# Substitutions in an antibody Fv against an S4 domain protein

The target is an RNA-binding S4 domain-containing protein from Mycobacteriales: MVDVVIRDEMIRLGQFVKLAGAVESGAMAKEAIAEGLVEVNGEVCCQRGRQLHVGDVVAVDGQFSVSGKKEVFRVSH

The starting Fv, numbered sequentially along each chain: VH: QVQLVQSGAEVKKPGESVKVSCKASGYTLTYFEFHWVRQAPGQGLEWMGWIRLGNGKTQYNEKFKGRVTITADKSTSTAYMELSSLRSEDTAVYYCARLTAKRNYWGQGTTVTVSS VL: DIQMTQSPSSLSASVGDRVTITCKASQNILNSLAWYQQKPGKAPKLLISSASKLQSGVPSRFSGSGSGTDFTLTISSLQPEDFATYFCQQLYSFYLTFGQGTKVEIK

A model of the two together, with the target as the first chain:
């Protein structure tokens, strides 16, 4: 699990996946979310506008992640 | 409504090549991966590789390195898999597939028979 | 590579039996495991994703459990249409691997 620092109190899922560097581009973040390849707190989330707060956990499928394996990120300060 | 329709069965001799096509309909293909998976008679499934349609990037199973080439034509929504230097062990049903949790679709399979 | 080992390789069962099939990964794959059903001459059909998430249109007698390295597919009461081969698949990495399959036959 990798902690990802955000500046504000909230970040949207699409922005967070890009900020975390989990995928190659914003276009891929959008499609990964739409295709059910991203989880929030263990549940698939297809809404790139989903609001995330400190302590939320985001996972990105290994087929789309930059590392080529499932990656798990936590929203932090 | 999504269909993956593959080209017909092929009979080949050792040393030849085969090219299998997979046409998608009812679905707009963008950055999604197209996988190729084969199944020899009485055997399990074996992943061959994928192509990412949005940018043309590919990944291959090392077992097939140098013998498999996966390509795509976005204008016709068609992916292709070419396997060269065929051997009898390559006799199998070849599938194209989309393998995400939300979009799991398989072609009908293409039987390739390699015999001397 | 992540090796996926299924057991048993085959089993014989009667309609109404409870069937359990196991799948073991050679390393931690979190919950990134799928179960497929395949009938002769047909492509695989996805039953369960993310180890336990039942797919739309799949009967509730199918269930999946496990995480990490050990996973189980359960059919609570076997029906005539369930005689098939079942495969697990890891989706943890882009380099996909499948279990060898478990053939479920009528007794």
């Amino acid at each position: 699990m990798v902690d990802v620092v955000i500046r504000d109190e909230m970040i949207r899922l699409g922005q967070f996946v890009k900020l975390a560097g989990a995928v190659e581009s914003g276009a891929m973040a959008k499609e990964a979310i739409a295709e059910g390849l991203v989880e929030v707190n263990g549940e698939v989330c297809c809404q790139r506008g989903r609001q995330l707060h400190v302590g939320d956990v985001v996972a990105v499928d290994g087929q789309f992640s930059v590392s080529g394996k499932k990656e798990v990120f936590r929203v932090s300060h | 409504q999504v269909q993956l329709v593959q080209s017909g069965a092929e009979v080949k001799k050792p040393g030849e090549s085969v090219k299998v096509s997979c046409k998608a309909s009812g679905y707009t293909l963008t950055y999604f991966e197209f996988h190729w998976v084969r199944q020899a008679p009485g055997q399990g499934l074996e992943w061959m590789g994928w192509i990412r349609l949005g940018n043309g990037k590919t990944q291959y199973n090392e077992k097939f390195k140098g013998r498999v080439t996966i390509t795509a034509d976005k204008s016709t929504s068609t992916a292709y898999m070419e396997l060269s230097s065929l051997r009898s062990e390559d006799t199998a049903v070849y599938y194209c597939a989309r393998l995400t949790a939300k979009r799991n679709y398989w072609g009908q399979g293409t039987t390739v028979t390699v015999s001397s | 590579d992540i090796q996926m080992t299924q057991s048993p390789s085959s089993l014989s069962a009667s309609v109404g039996d409870r069937v359990t099939i196991t799948c073991k990964a050679s390393q931690n794959i979190l919950n990134s495991l799928a179960w497929y059903q395949q009938k002769p001459g047909k492509a695989p059909k996805l039953l369960i994703s993310s180890a336990s998430k039942l797919q739309s249109g799949v009967p509730s007698r199918f269930s999946g459990s496990g995480s990490g390295t050990d996973f189980t597919l359960t059919i609570s009461s076997l029906q005539p249409e369930d005689f098939a081969t079942y495969f697990c698949q890891q989706l943890y990495s882009f380099y996909l691997t499948f279990g060898q399959g478990t053939k479920v036959e009528i007794k």

All structures and binding effects described here are computed predictions, not measurements.

1. True or false: VH Y27Q + VL F94L is predicted to bind less tightly than the starting design, our first incumbent? VH Y27 hydrogen-bonds to target E35, while VL F94 rests against target G68 and bonds to it backbone to backbone. True, by a wide margin, so the incumbent stays. The mutant has no reliable modelled pose, leaving no contacts to explain the loss or assign it to either substitution.

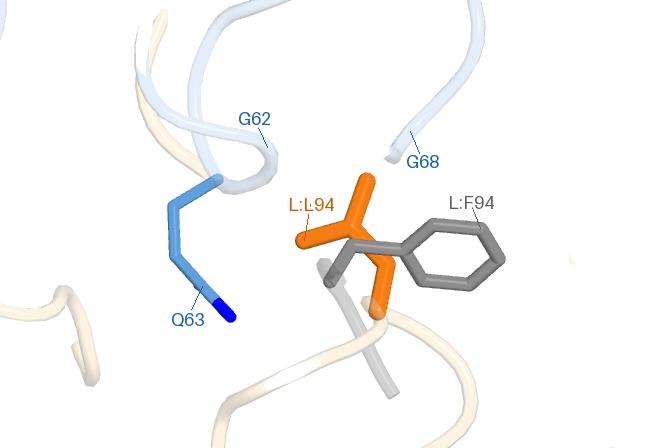
VL F94L near target G62, Q63 and G68, with the old side chain gray, the new one orange and target residues blue. Dashes in these pictures mark polar contacts in a single prediction; the description keeps to bonds found in a majority of the models.

2. Does VH E33P + VH A101S improve predicted binding? VH E33 lies against target Q63 and F64, and VH A101 grazes target G36. Yes, greatly, and this mutant becomes the incumbent. VH S101 hydrogen-bonds to target D61 through both backbone and side chain, while VH P33 only brushes target Q63. A hydroxyl suits a carboxylate, and removing a charge beside a phenylalanine may also help, but the effects cannot be separated.

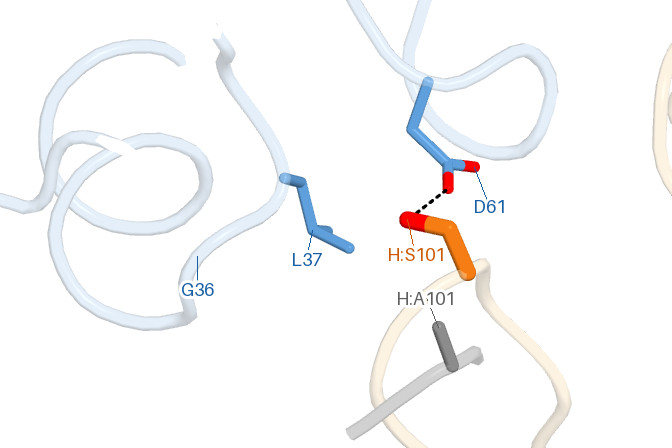
VH A101S near target G36, L37 and D61, with the old binder laid onto the new pose.

3. VL S32 skims target K70, while VL Y92 packs against target K69 and K70 and bonds to the latter's backbone. What is the predicted effect of VL S32N + VL Y92R on binding? Decline, and a steep one. VL R92 keeps the backbone bond but loses the packing, and VL N32 remains peripheral. Arginine probably sits poorly beside these lysines, whose hydrocarbon stems suit an aromatic ring.

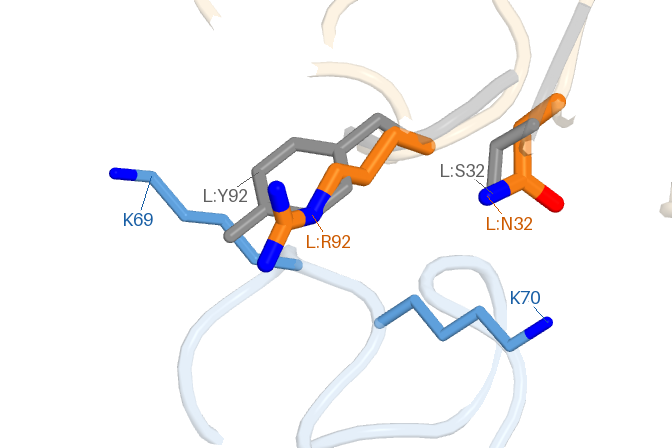
VL S32N + VL Y92R beside target K69 and K70.

4. Is VH L29Y + VL S93G favourable or unfavourable for predicted binding? VH L29 touches target E31 and E35; VL S93 touches target K69 and bonds through its backbone to target Q63. Unfavourable. VH Y29 adds contact with target A34, but VL G93 makes only glancing contacts, and VH S101 loses its bonds to target D61. Those losses may outweigh the extra packing.

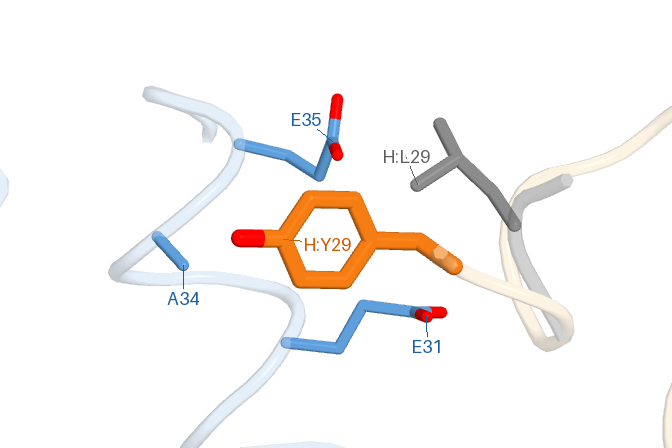
VH L29Y beside target E31, A34 and E35.

5. True or false: VH R103W + VL Y92T would boost predicted affinity? VH R103 forms a salt bridge with target E35, and VL Y92 lies along target K69 and K70. False; it falls sharply. VH W103 merely grazes target E35 and L37, and VL T92 retains only the backbone bond to target K70. Both the missing charge pair and the missing ring are plausible costs.

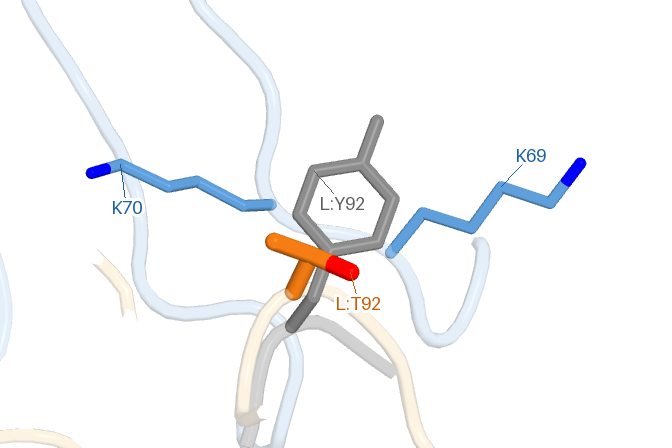
VL Y92T beside target K69 and K70.

6. VL F94 meets target G68 through packing and a backbone hydrogen bond. True or false: VL F94I is predicted to bind less tightly than the incumbent? False; modelled binding tightens, and the substitution is carried forward. VL I94 preserves those contacts and also packs against target Q63, although VL N31 and VL S93 lose hydrogen bonds. The branched aliphatic side chain seems to fit this spot better than the ring.

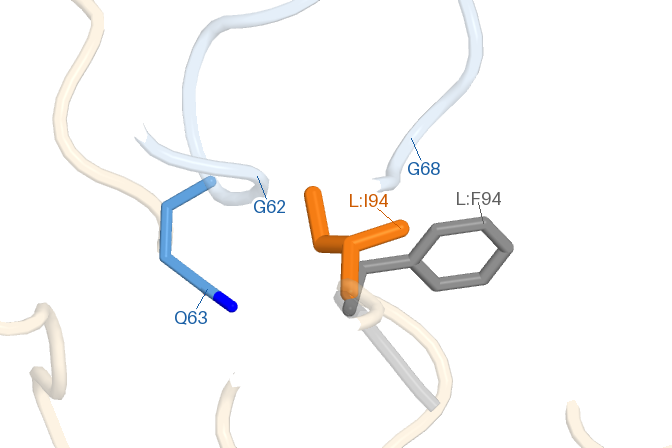
VL F94I near target G62, Q63 and G68.

7. Does VH S101T + VH K102N + VL Y92N improve predicted binding? VH S101 bonds to target D61, VH K102 leans on target G36 and L37, and VL Y92 covers target K69 and K70. No, it is far worse. VH T101 keeps its bonds, but VH N102 and VL N92 lose their predecessors' packing, which makes them the likelier causes.

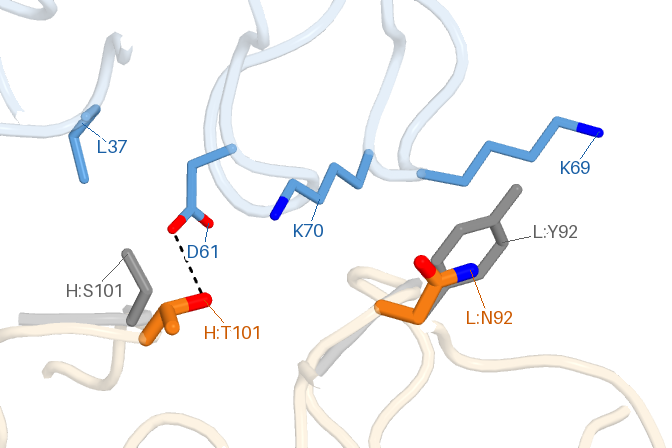
VH S101T + VL Y92N with target L37, D61, K69 and K70.

8. VL N31 now only brushes target K70. What effect, does VL N31L have on predicted binding? None, or nearly so, and the incumbent stays. VL L31 finds no lasting contact, suggesting that this position contributes little.

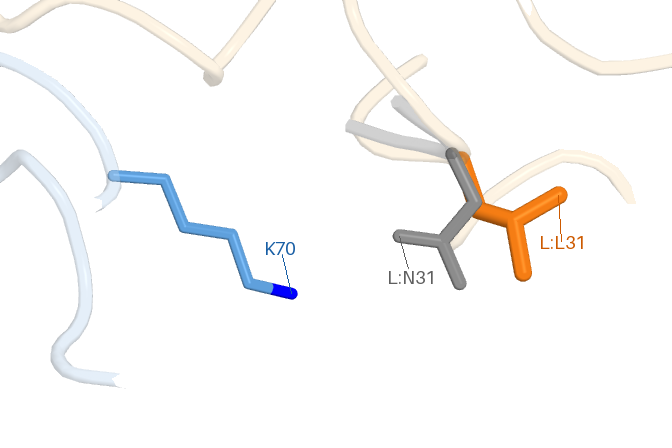
VL N31L near target K70.

9. Is VH Y27G + VH F32I favourable or unfavourable for predicted binding? VH Y27 by now just skims target E35, while VH F32 packs against target F64 and bonds through its backbone to target E31. Favourable, and both substitutions join the incumbent. VH I32 keeps the same contacts, and VH G27 has no stable ones. The contacts do not explain the gain, though shedding bulk may help the loop settle.

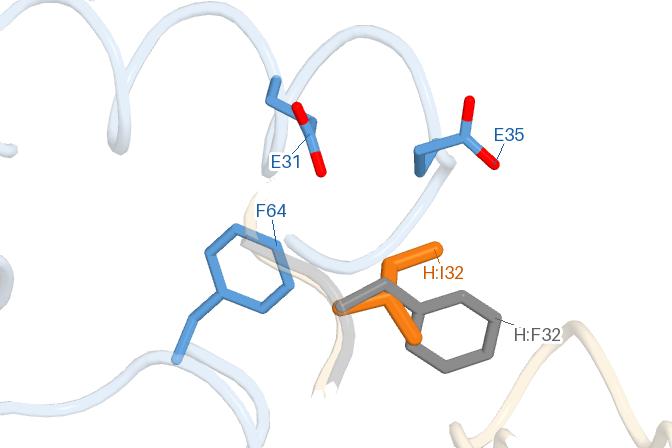
VH F32I near target E31, E35 and F64.

10. True or false: VH T30E + VL L96G would raise predicted affinity? The old residues lightly touch target E31 and Q63, respectively. False; it drops a long way. VH E30 gains a backbone bond to target E31 but brings negative charge to an acidic helix. VL G96 loses contact, and VH R52, T100 and S101 each give up an interaction. Charge repulsion or weaker support for the loops could be responsible.

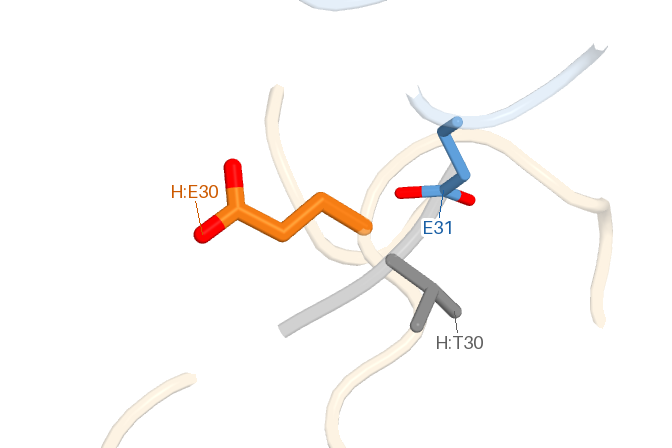
VH T30E beside target E31.

11. VH L29 grazes target E31, and VL I94 sits against target Q63 and G68. True or false: VH L29Y + VL I94A is expected to bind less tightly than the incumbent? True. VH Y29 finds no steady partner, and although VL A94 keeps the same contacts, VH T100 and K102 lose some packing. Alanine may fill the space less well, or tyrosine, now in another losing mutant, may be too bulky.

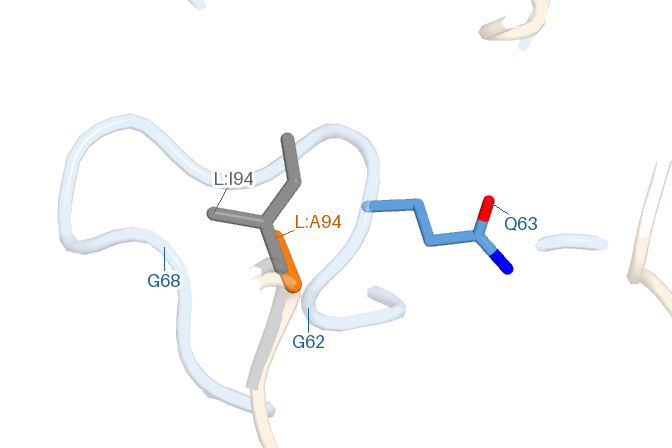
VL I94A near target G62, Q63 and G68.

12. Does VH T30R + VH R52Q + VL L30I strengthen predicted binding? VH T30 brushes target E31, VH R52 touches target M28 and bonds to the backbone of target Q63, and VL L30 rests on target K70. No, it weakens. VH R30 gains a backbone bond to target E31, but VH Q52 loses contact and VL I30 scarcely reaches the lysine. Glutamine may be too short to stand in for arginine.

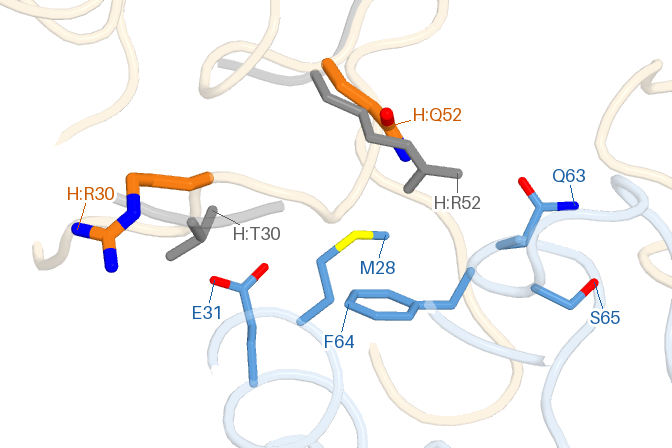
VH T30R + VH R52Q with target M28, E31, Q63, F64 and S65.

13. VL S32 makes only faint contact with target K70. Which word describes the predicted effect of VL S32G on binding? Negligible, so the incumbent keeps its serine. VL G32 has no persistent contact, and the hydroxyl was probably doing little.

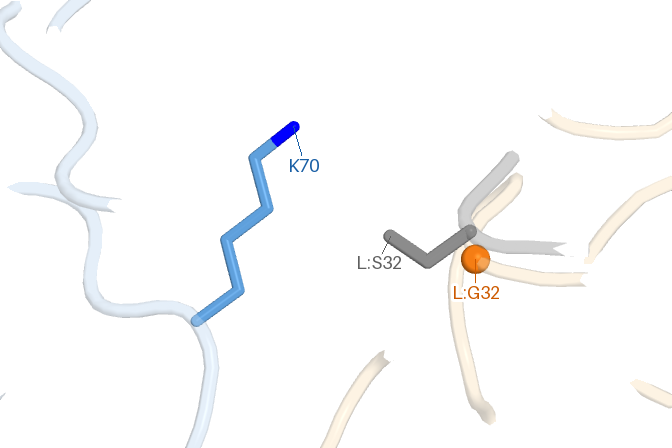
VL S32G near target K70.

14. Is VH Y31D + VH I32L + VH P33H favourable or unfavourable for predicted binding? VH Y31 spans target A27, M28, E31 and F64; VH I32 touches target F64 and, like the tyrosine, bonds through its backbone to target E31; VH P33 meets target Q63. Strongly unfavourable. VH L32 and H33 find some new contacts, but VH D31 only skims the surface, and the bonds to target E31 disappear. Replacing a broadly packed ring with an acid beside a glutamate is the likeliest cost, though it is not tested alone.

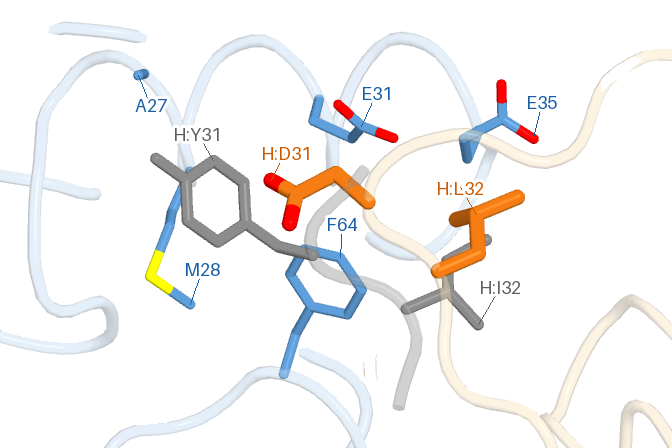
VH Y31D + VH I32L with target A27, M28, E31, E35 and F64.

15. True or false: VH L29S + VH T30P + VL Y95L would boost predicted affinity? VH L29 and T30 just brush target E31, and VL Y95 has no regular contact. True, and this mutant becomes the incumbent. VH S29 nestles against target E31 and E35, bonding to the first through its side chain and the second through its backbone. VH Y31 and I32 lose their backbone bonds to target E31. Serine is the most visible contributor, but VH P30 and VL L95, which lack steady contacts, could help by shaping their loops.

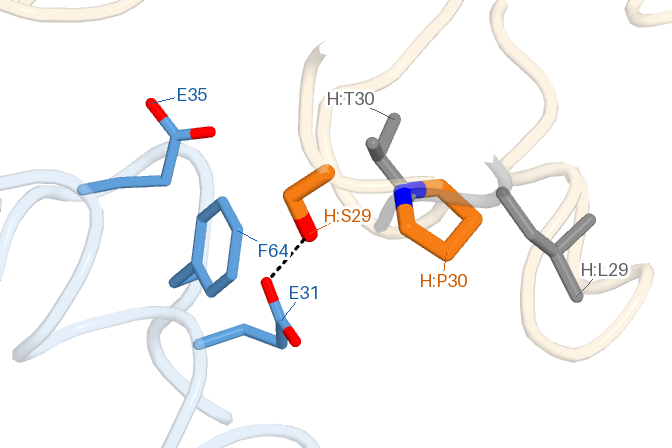
VH L29S + VH T30P near target E31, E35 and F64, with the old binder laid onto the new pose.

16. True or false: VH T28Y + VH K102L + VL Y92S is predicted to bind less tightly than the incumbent? VH T28 grazes target E35, VH K102 lies on target G36 and L37, and VL Y92 on target K69 and K70. True, and the loss is large. VH Y28 finds no stable contact, VH L102 keeps only target G36, and VL S92 keeps only its backbone bond. The lost ring is again a suspect.

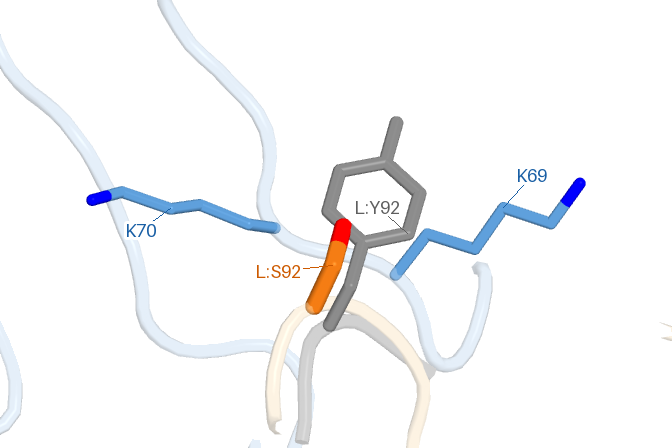
VL Y92S beside target K69 and K70.

17. Does VH I32F + VH K57F + VL L91V improve predicted binding? VH I32 packs against target E35 and F64, VH K57 forms a salt bridge with target E24, and VL L91 skims target Q63. No, it gets worse. VH F32 adds contact with target L37 and VL V91 stays marginal, but VH F57 cannot make the salt bridge, and VH S29 lets go of target E35. These polar losses probably outweigh the gains.

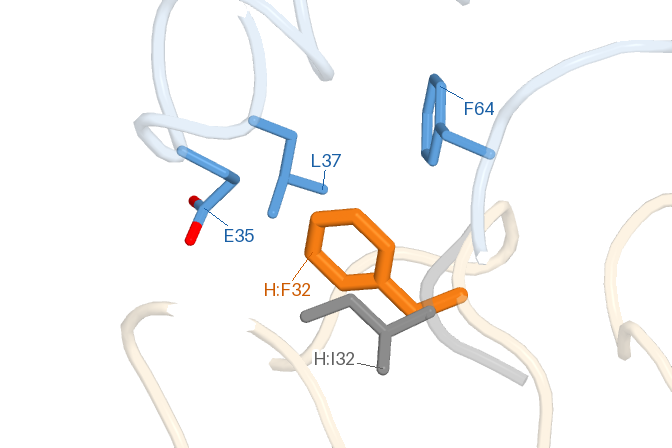
VH I32F near target E35, L37 and F64.

The best design is mutant 15, which is predicted to bind far better than the start. It carries VH Y27G + L29S + T30P + F32I + E33P + A101S and VL F94I + Y95L.

Its sequence: VH: QVQLVQSGAEVKKPGESVKVSCKASGGTSPYIPFHWVRQAPGQGLEWMGWIRLGNGKTQYNEKFKGRVTITADKSTSTAYMELSSLRSEDTAVYYCARLTSKRNYWGQGTTVTVSS VL: DIQMTQSPSSLSASVGDRVTITCKASQNILNSLAWYQQKPGKAPKLLISSASKLQSGVPSRFSGSGSGTDFTLTISSLQPEDFATYFCQQLYSILLTFGQGTKVEIK

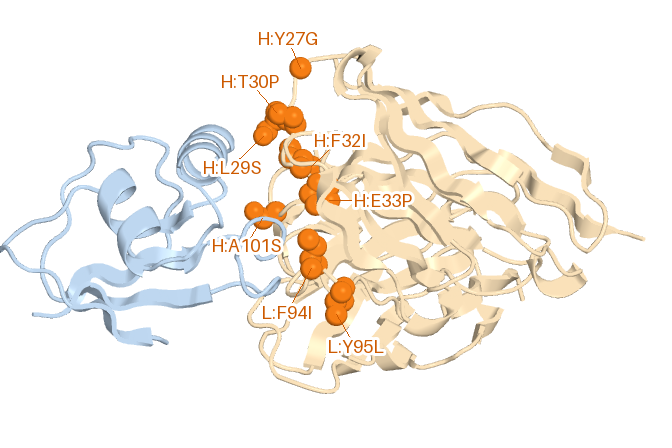
The final complex, with the target pale blue, the binder pale orange and side chains that differ from the start as orange spheres.

Against this target, the predictions favor meeting acidic residues with small hydroxyls or positive charges: VH S29 at target E31 and E35, VH S101 at target D61, VH R103 at target E35 and VH K57 at target E24. VH H35 and R52 add hydrogen bonds to target Q63.

They also favor aromatic rings where the contact is broad, with VH Y31 across target A27, M28, E31 and F64, and VL Y92 along target K69 and K70. Every mutant replacing VL Y92 fares far worse despite keeping its backbone bond, although each carries other substitutions too. Compact nonpolar side chains suit the region around target Q63, F64 and G68: isoleucine at VL 94, the only gain isolated by a single substitution, and probably VH I32 and P33.

The changes to avoid, as inferred from combined substitutions, are acids at VH 30 or 31, tyrosine at VH 29, loss of either of those aromatic rings, and replacement of the long basic side chains at VH 52, 57, 102 and 103. The substitutions tried at VL 31 and 32 leave predicted binding about level.